# Substitutions in a minibinder against a nucleotidyltransferase domain-containing protein

The target was a nucleotidyltransferase domain-containing protein from the Terrabacteria group.

Target sequence: MGAEGAREPVTAGAENAPHTGATGIPDQVRSALRACFQAYPWVKRVLVFGSRARGDAEERSDIDLAVEAPGASEHQWLELYFAIEELDTLLKIDLVRLEHASDELRREILSHGVTVYERS

Starting binder sequence: QSALVRFLISVYESKGFRSPNLEDRVSQFLSQAEYIEENPEEENYEKIKKALERRGERIEKDIKKELQ

Co-folded model of the target and the binder:
Amino acid sequence: MGAEGAREPVTAGAENAPHTGATGIPDQVRSALRACFQAYPWVKRVLVFGSRARGDAEERSDIDLAVEAPGASEHQWLELYFAIEELDTLLKIDLVRLEHASDELRREILSHGVTVYERS
Amino acid sequence: QSALVRFLISVYESKGFRSPNLEDRVSQFLSQAEYIEENPEEENYEKIKKALERRGERIEKDIKKELQ
């Protein structure tokens, strides 16, 4: 009876495993992402979707993020894009701008995505 | 305009994708690549262009996997 499968494991017995929480994103990477998004006031909300949101990601799976950024200029978007590419992680992060996503993809993200960041 | 961008344009115009995430990634990448090529005075232009190229290469790899 291992601790595998727990989404928010009680820390007893599993303290050496990477902690991903509900987002499926390792805590260190998640914290760096949140700090990055905080620096861009026009970012309203970010959701992880895909394998990490479904809970079937492998350790090296890509991180698929949907970013809600209404009214952001292309310049502002590209500054975020560059900042994300500069994060100190080996994981590949793919950004989709939610306002430009197809209706089909937007529905999937909003139905099954897990919030990683939300500005108050 | 790079060979990568021309390839992605060709794929996007010729077939609908079965993966809505991949189609959206291509569409948004092409719009951003066009913007940066049209705006060489953009702050951090060379660094942003390089980051977009790396992202485009990942998209190309994923497309080739889907088409197999």

All structures and binding outcomes described here were computed, and none was measured in an assay.

## P20L/D24Q

P20L/D24Q, in binder helix 2, made the modelled interaction stronger than that of the starting design. Pro20 had packed against target Glu104, and leucine also reached Leu105. Gln24 kept the packing on target Ala101 and Leu105, added Val96, and traded a hydrogen bond to the Ser102 side chain for one to the His100 backbone. Fuller coverage of this partly nonpolar patch may explain the gain. The variant became the current lead.

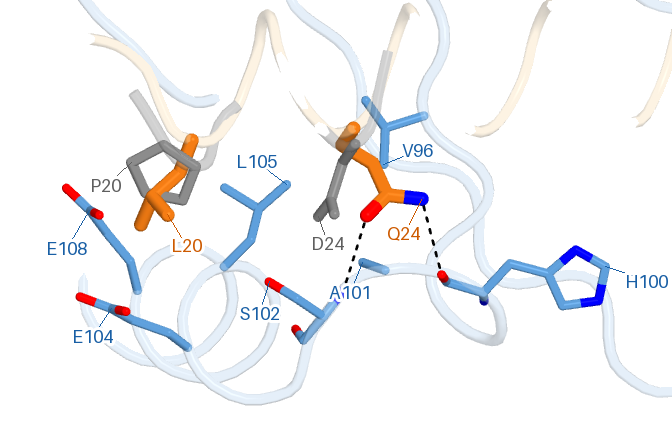
P20L/D24Q beside target Val96, His100, Ser102 and Leu105, with old side chains gray, new ones orange and target residues blue. Here and below, any dashes link polar atoms that lie close in one sampled model; some don't hold up in repeat predictions, and the text doesn't count them.

## I48V/R58Q

Predicted affinity was lower with I48V/R58Q, in helix 3. Valine still packed on target Leu78, but Gln58 lost arginine's salt bridge to target Asp94, hydrogen bond to the Ile93 backbone and packing on Lys92. The shorter, neutral side chain was the likelier cause.

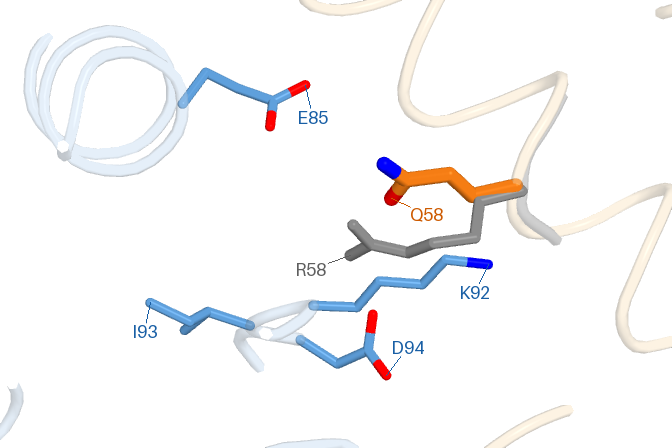
R58Q near target Lys92, Ile93 and Asp94.

## L20V/N21D/R54Y/R55K

L20V/N21D/R54Y/R55K weakened the modelled interaction greatly and left no reliable binding pose. In the lead, binder Asn21 hydrogen-bonded to target Asp64, which an aspartate might repel, and binder Arg54 and Arg55 both formed salt bridges with target Glu85. The four effects could not be separated.

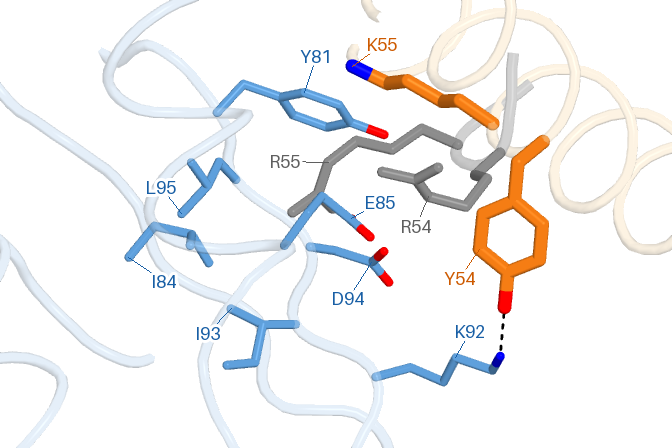
R54Y and R55K near target Tyr81, Glu85 and Asp94.

## Y35F/E43M/L52V/R55F

With Y35F/E43M/L52V/R55F, predicted affinity fell. Phe55 still lay against target Tyr81 but could not replace arginine's salt bridges to Glu85 and Asp94 or its hydrogen bond to the Ile93 backbone. The smaller Val52 lost target Tyr81 and only grazed Leu78. These losses probably outweighed the packing that Phe35 added on target His75, while Met43 remained peripheral.

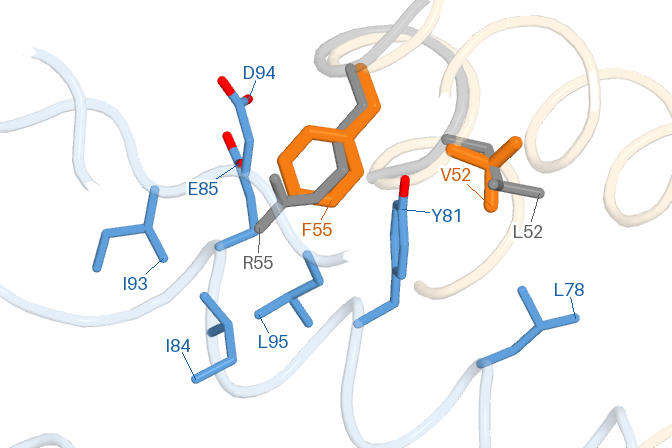
L52V and R55F near target Leu78, Tyr81, Glu85 and Asp94.

## L20F/E42D

The modelled interaction was far weaker for L20F/E42D, which could not be placed confidently on the target. Phenylalanine may have fitted poorly against target Glu104 and Leu105, and aspartate may have been too short to keep the hydrogen bond from binder loop residue Glu42 to target His75.

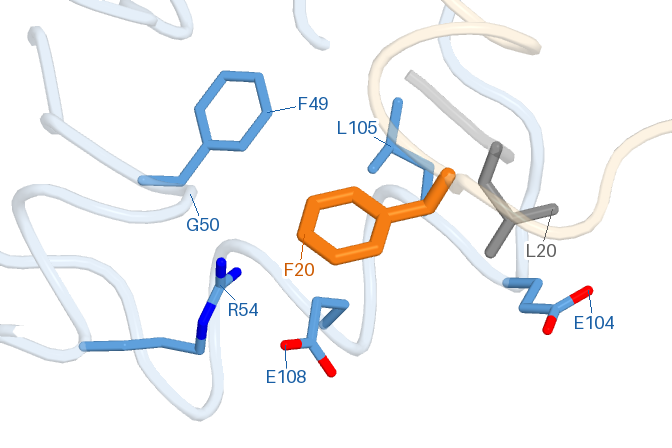
L20F near target Glu104, Leu105 and Glu108.

## E42D/E43Y

The loop substitutions E42D/E43Y lowered predicted affinity. Neither new residue held a stable contact, so the hydrogen bond to target His75 disappeared, and binder Ile48 and Leu52 stopped packing on target Leu78. The loop may therefore have helped seat helix 3.

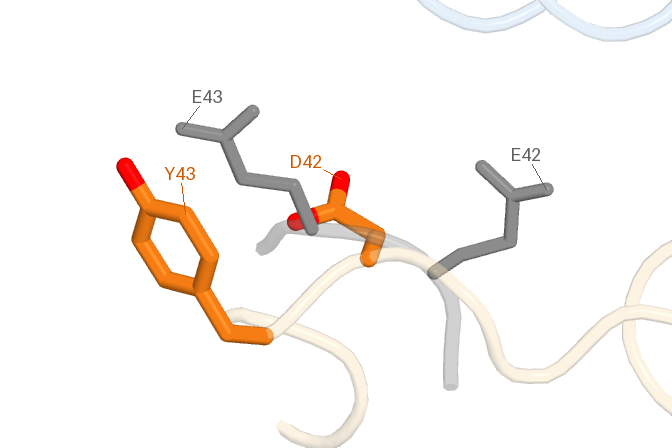
E42D/E43Y, with the earlier binder laid onto the new pose and no target residue close enough to be drawn.

## E43A/A51V

E43A/A51V left predicted affinity about the same. Binder position 43 only brushed target His75 before and after. In helix 3, Val51 packed on target Glu85, which alanine had scarcely reached, but this brought no evident benefit and the lead was retained.

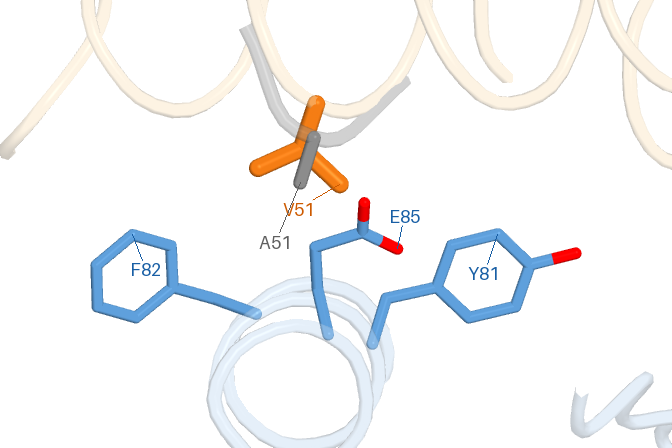
A51V near target Tyr81, Phe82 and Glu85.

## Q24L/R58K

Q24L/R58K gave a much weaker modelled interaction, with no dependable pose. A leucine side chain cannot make the hydrogen bonds that Gln24 had formed with the backbone of target His100 and Ser102. Lys58 preserved the charge but may have lacked the reach to engage both target Ile93 and Asp94.

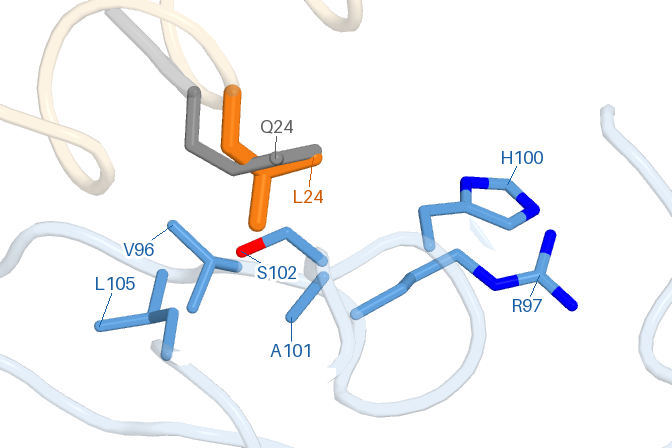
Q24L near target Val96, His100, Ala101 and Ser102.

## K47R/A51F

Predicted affinity was much higher with K47R/A51F, in helix 3. Where alanine had made almost no contact, Phe51 packed against target Leu78, Tyr81, Phe82 and Glu85, apparently covering a largely hydrophobic surface. Arg47 kept lysine's packing on target Phe82 and added a salt bridge to Glu86. Binder Asn44 also gained a hydrogen bond to target Glu79 and packing on Phe82. Either substitution may have contributed, and both passed into the current lead.

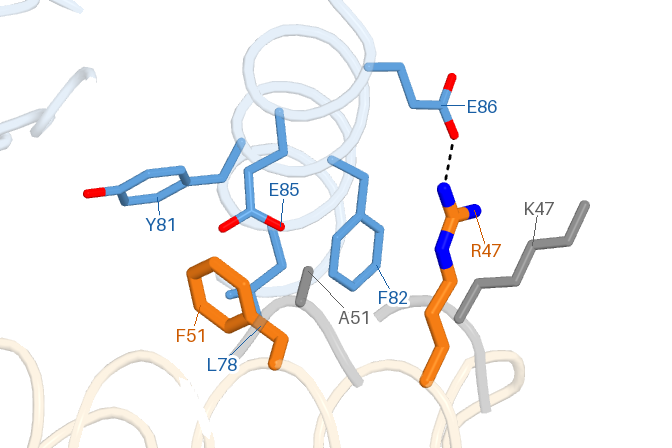
K47R/A51F beside target Leu78, Tyr81, Phe82, Glu85 and Glu86.

## Q1P/K15G/Q32S/E57K

Q1P/K15G/Q32S/E57K made the modelled interaction stronger. Ser32, in helix 2, kept glutamine's hydrogen bond to target Glu74 but lost its packing on Leu78, and the other three positions had no persistent target contact before or after. The contacts did not explain the gain. All four substitutions were carried forward.

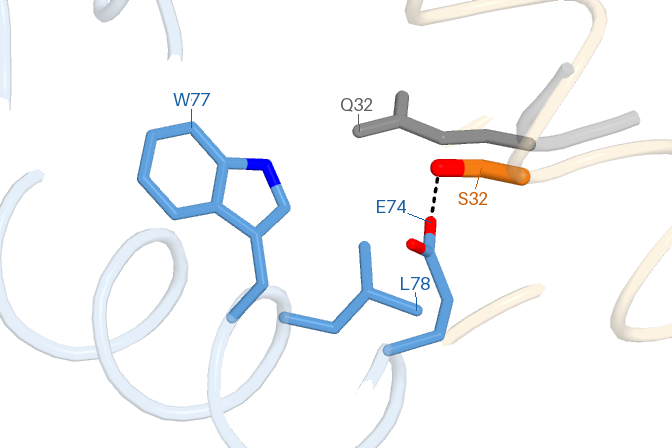
Q32S near target Glu74, Trp77 and Leu78.

## E43Q/N44F

For E43Q/N44F, predicted affinity dropped sharply and the pose became uncertain. Gln43 removed a negative charge that had sat near target Glu79, which would ordinarily help. However, phenylalanine could not reproduce the hydrogen bond from binder Asn44 to that glutamate, and its bulk may have crowded the loop.

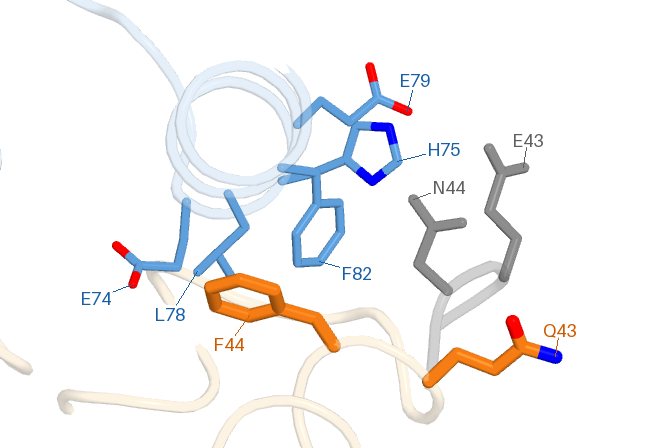
E43Q/N44F, laid onto the lead's pose, near target His75, Glu79 and Phe82.

## S31D/E53N

The modelled interaction was essentially unchanged by S31D/E53N. Asp31, in helix 2, skimmed target Glu74 as serine had and also brushed His100, while binder position 53 stayed out of contact. Neither substitution was kept.

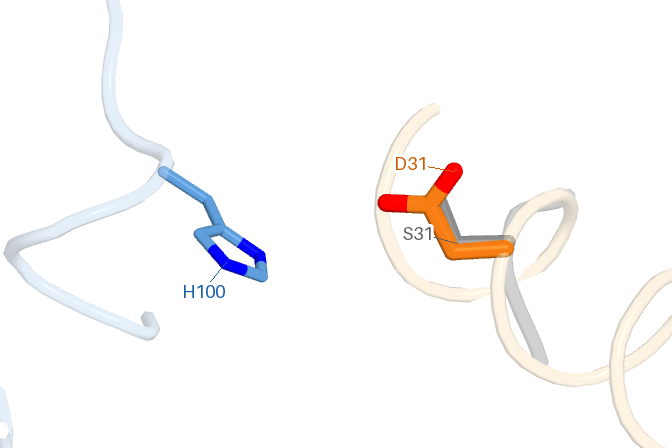
S31D near target His100.

## L20Y/E43N

L20Y/E43N had lower predicted affinity than the current lead. Tyr20 packed on target Glu104 and Leu105 just as leucine had, and Asn43 removed the like charge near target Glu79 without forming a contact. Binder Asn44 lost its packing on target Phe82, but the contacts offered no clear explanation.

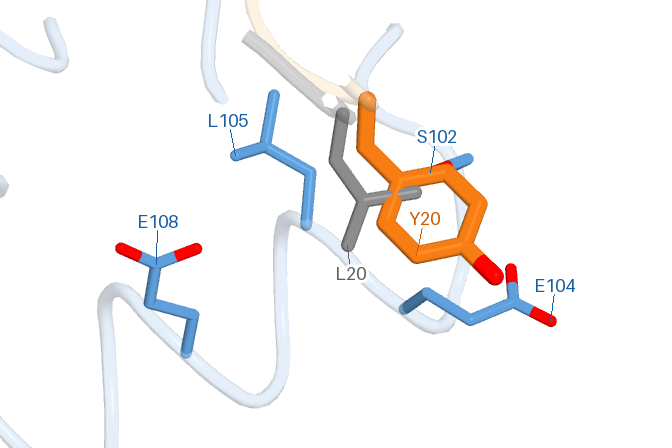
L20Y near target Glu104, Leu105 and Glu108.

## L20G/E42N/N44Y/R47I

A far weaker modelled interaction, without a credible pose, followed L20G/E42N/N44Y/R47I. Gly20 had no side chain to pack on target Leu105, and Ile47 could not form a salt bridge with target Glu86. Both loop residues that had hydrogen-bonded to target His75 and Glu79 were also replaced, so several losses probably combined.

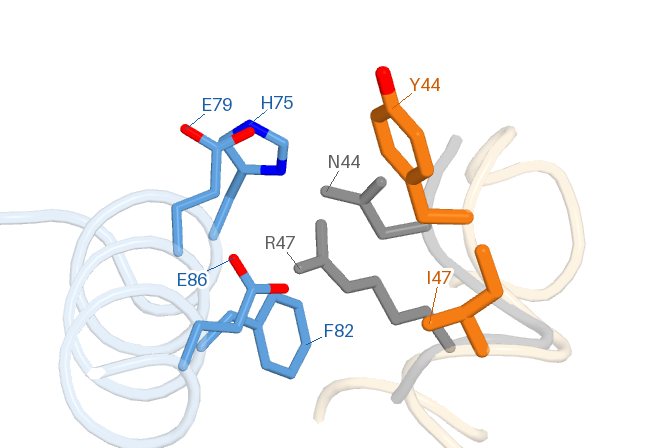
N44Y and R47I, laid onto the lead's pose, near target Glu79, Phe82 and Glu86.

## S31D/A33V

S31D/A33V, in helix 2, produced no appreciable change in predicted affinity. Asp31 again made only glancing contact with target Glu74 and His100, and neither alanine nor valine at binder position 33 engaged the target. The lead stayed as it was.

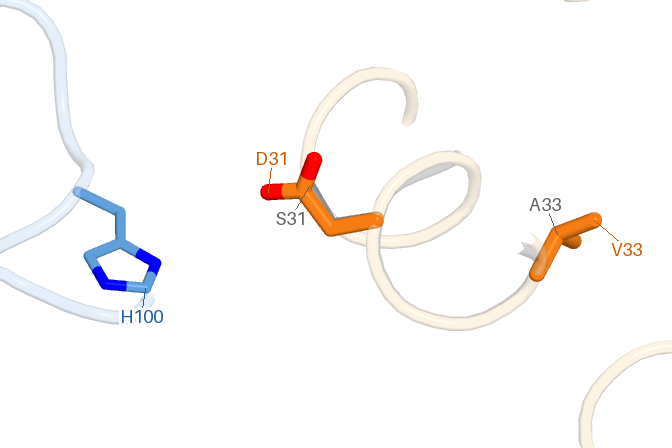
S31D/A33V, with target His100 drawn.

## F51M/R55K

F51M/R55K weakened the modelled interaction. Met51 retained three of phenylalanine's partners but lost target Leu78. Lys55 kept the salt bridge to target Glu85 but not the one to Asp94, suggesting that a single amine could not span both acids as arginine's broad guanidinium group had. Binder Asn44 also lost its contacts with target Glu79 and Phe82.

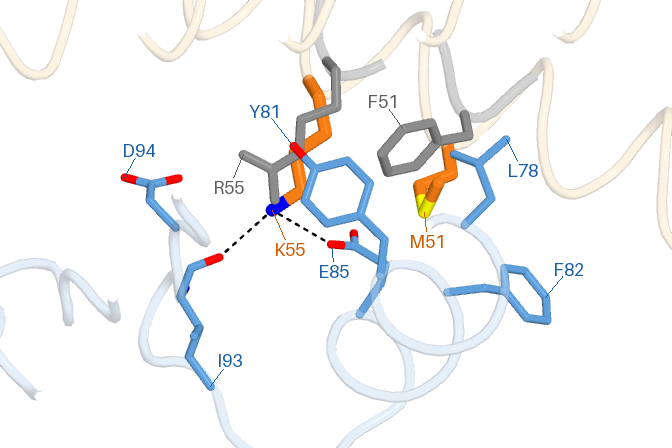
F51M/R55K near target Leu78, Phe82, Glu85 and Asp94.

## L20M/R55S

Predicted affinity was far lower with L20M/R55S. Met20 preserved the packing on target Glu104 and Leu105, although binder Gln24 lost its hydrogen bond to the target Ser102 backbone. The short Ser55 kept none of arginine's contacts with target Tyr81, Glu85, Ile93 and Asp94, which was probably the larger loss.

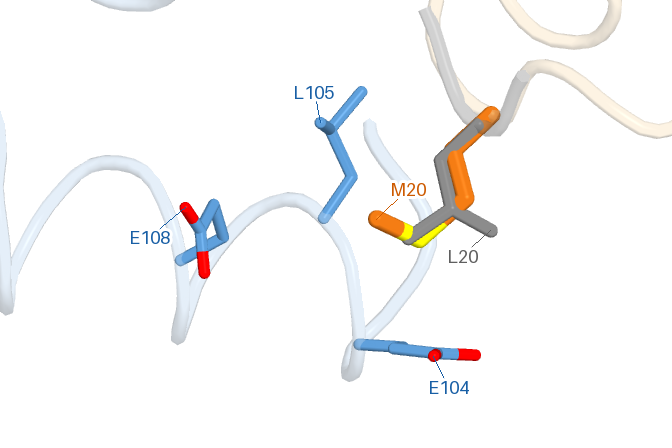
L20M near target Glu104, Leu105 and Glu108.

## R25Y/Q28Y/N44T/R55A

R25Y/Q28Y/N44T/R55A made the modelled interaction much weaker, and no trustworthy pose emerged. The variant removed two of the binder arginines paired with target Asp94. It also put a bulky ring where binder Gln28 had hydrogen-bonded to the backbone of target Leu95 and Arg97, and altered the loop residue facing target Glu79. No single cause could be assigned.

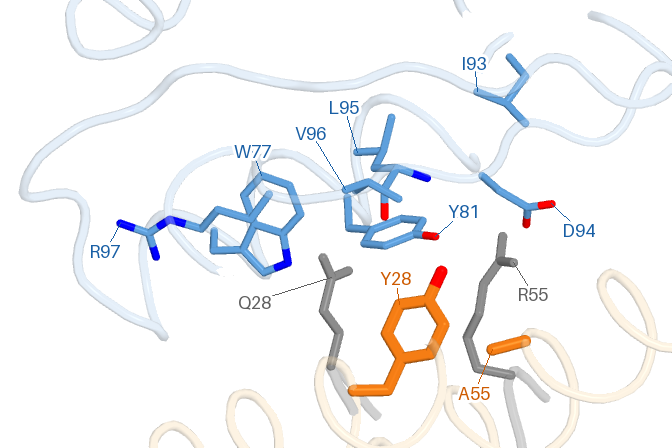
Q28Y and R55A, laid onto the lead's pose, near target Tyr81, Asp94, Leu95 and Arg97.

## The resulting design

The best design combined P20L/D24Q, K47R/A51F and Q1P/K15G/Q32S/E57K. Its predicted affinity was far higher than that of the starting binder, and its interface was modelled with confidence.

Final binder sequence: PSALVRFLISVYESGGFRSLNLEQRVSQFLSSAEYIEENPEEENYERIKKFLERRGKRIEKDIKKELQ

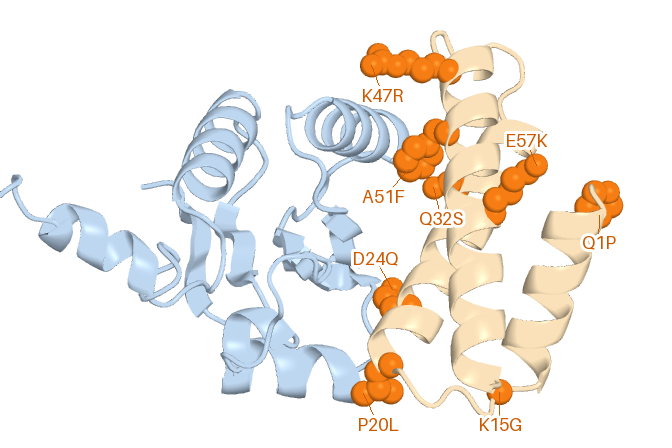
The final complex, with the target pale blue, the binder pale orange and side chains that differ from the start as orange spheres.

## What the predictions favored

Because substitutions were always made in groups, preferences at individual positions were inferred. In binder helix 3, the predictions favored a large aromatic residue at position 51, against target Leu78, Tyr81 and Phe82, with Ile48 packing alongside. Around it they favored arginines facing the target's acids: Arg47 with Glu86, Arg54 with Glu85, Arg55 with Glu85 and Asp94, and Arg58 with Asp62 and Asp94. Every variant that replaced binder Arg55 or Arg58 had lower predicted affinity, even those using lysine.

In helix 2, the favored design had leucine at position 20 against target Leu105, and glutamines at 24 and 28 that hydrogen-bonded to the target backbone. Binder Asn21, Arg25 and Ser32 supplied polar partners for target Asp64, Asp94 and Glu74, and binder Tyr35 packed on target Leu78. In the loop, the predictions favored Glu42 and Asn44 as hydrogen-bonding partners for target His75 and Glu79.

Changes at binder positions 31, 33 and 53 made little difference. The predictions argued against removing the interface arginines, replacing Leu20, shortening Glu42, or putting bulky nonpolar or aromatic groups in place of the hydrogen-bonding amides at binder positions 24, 28 and 44.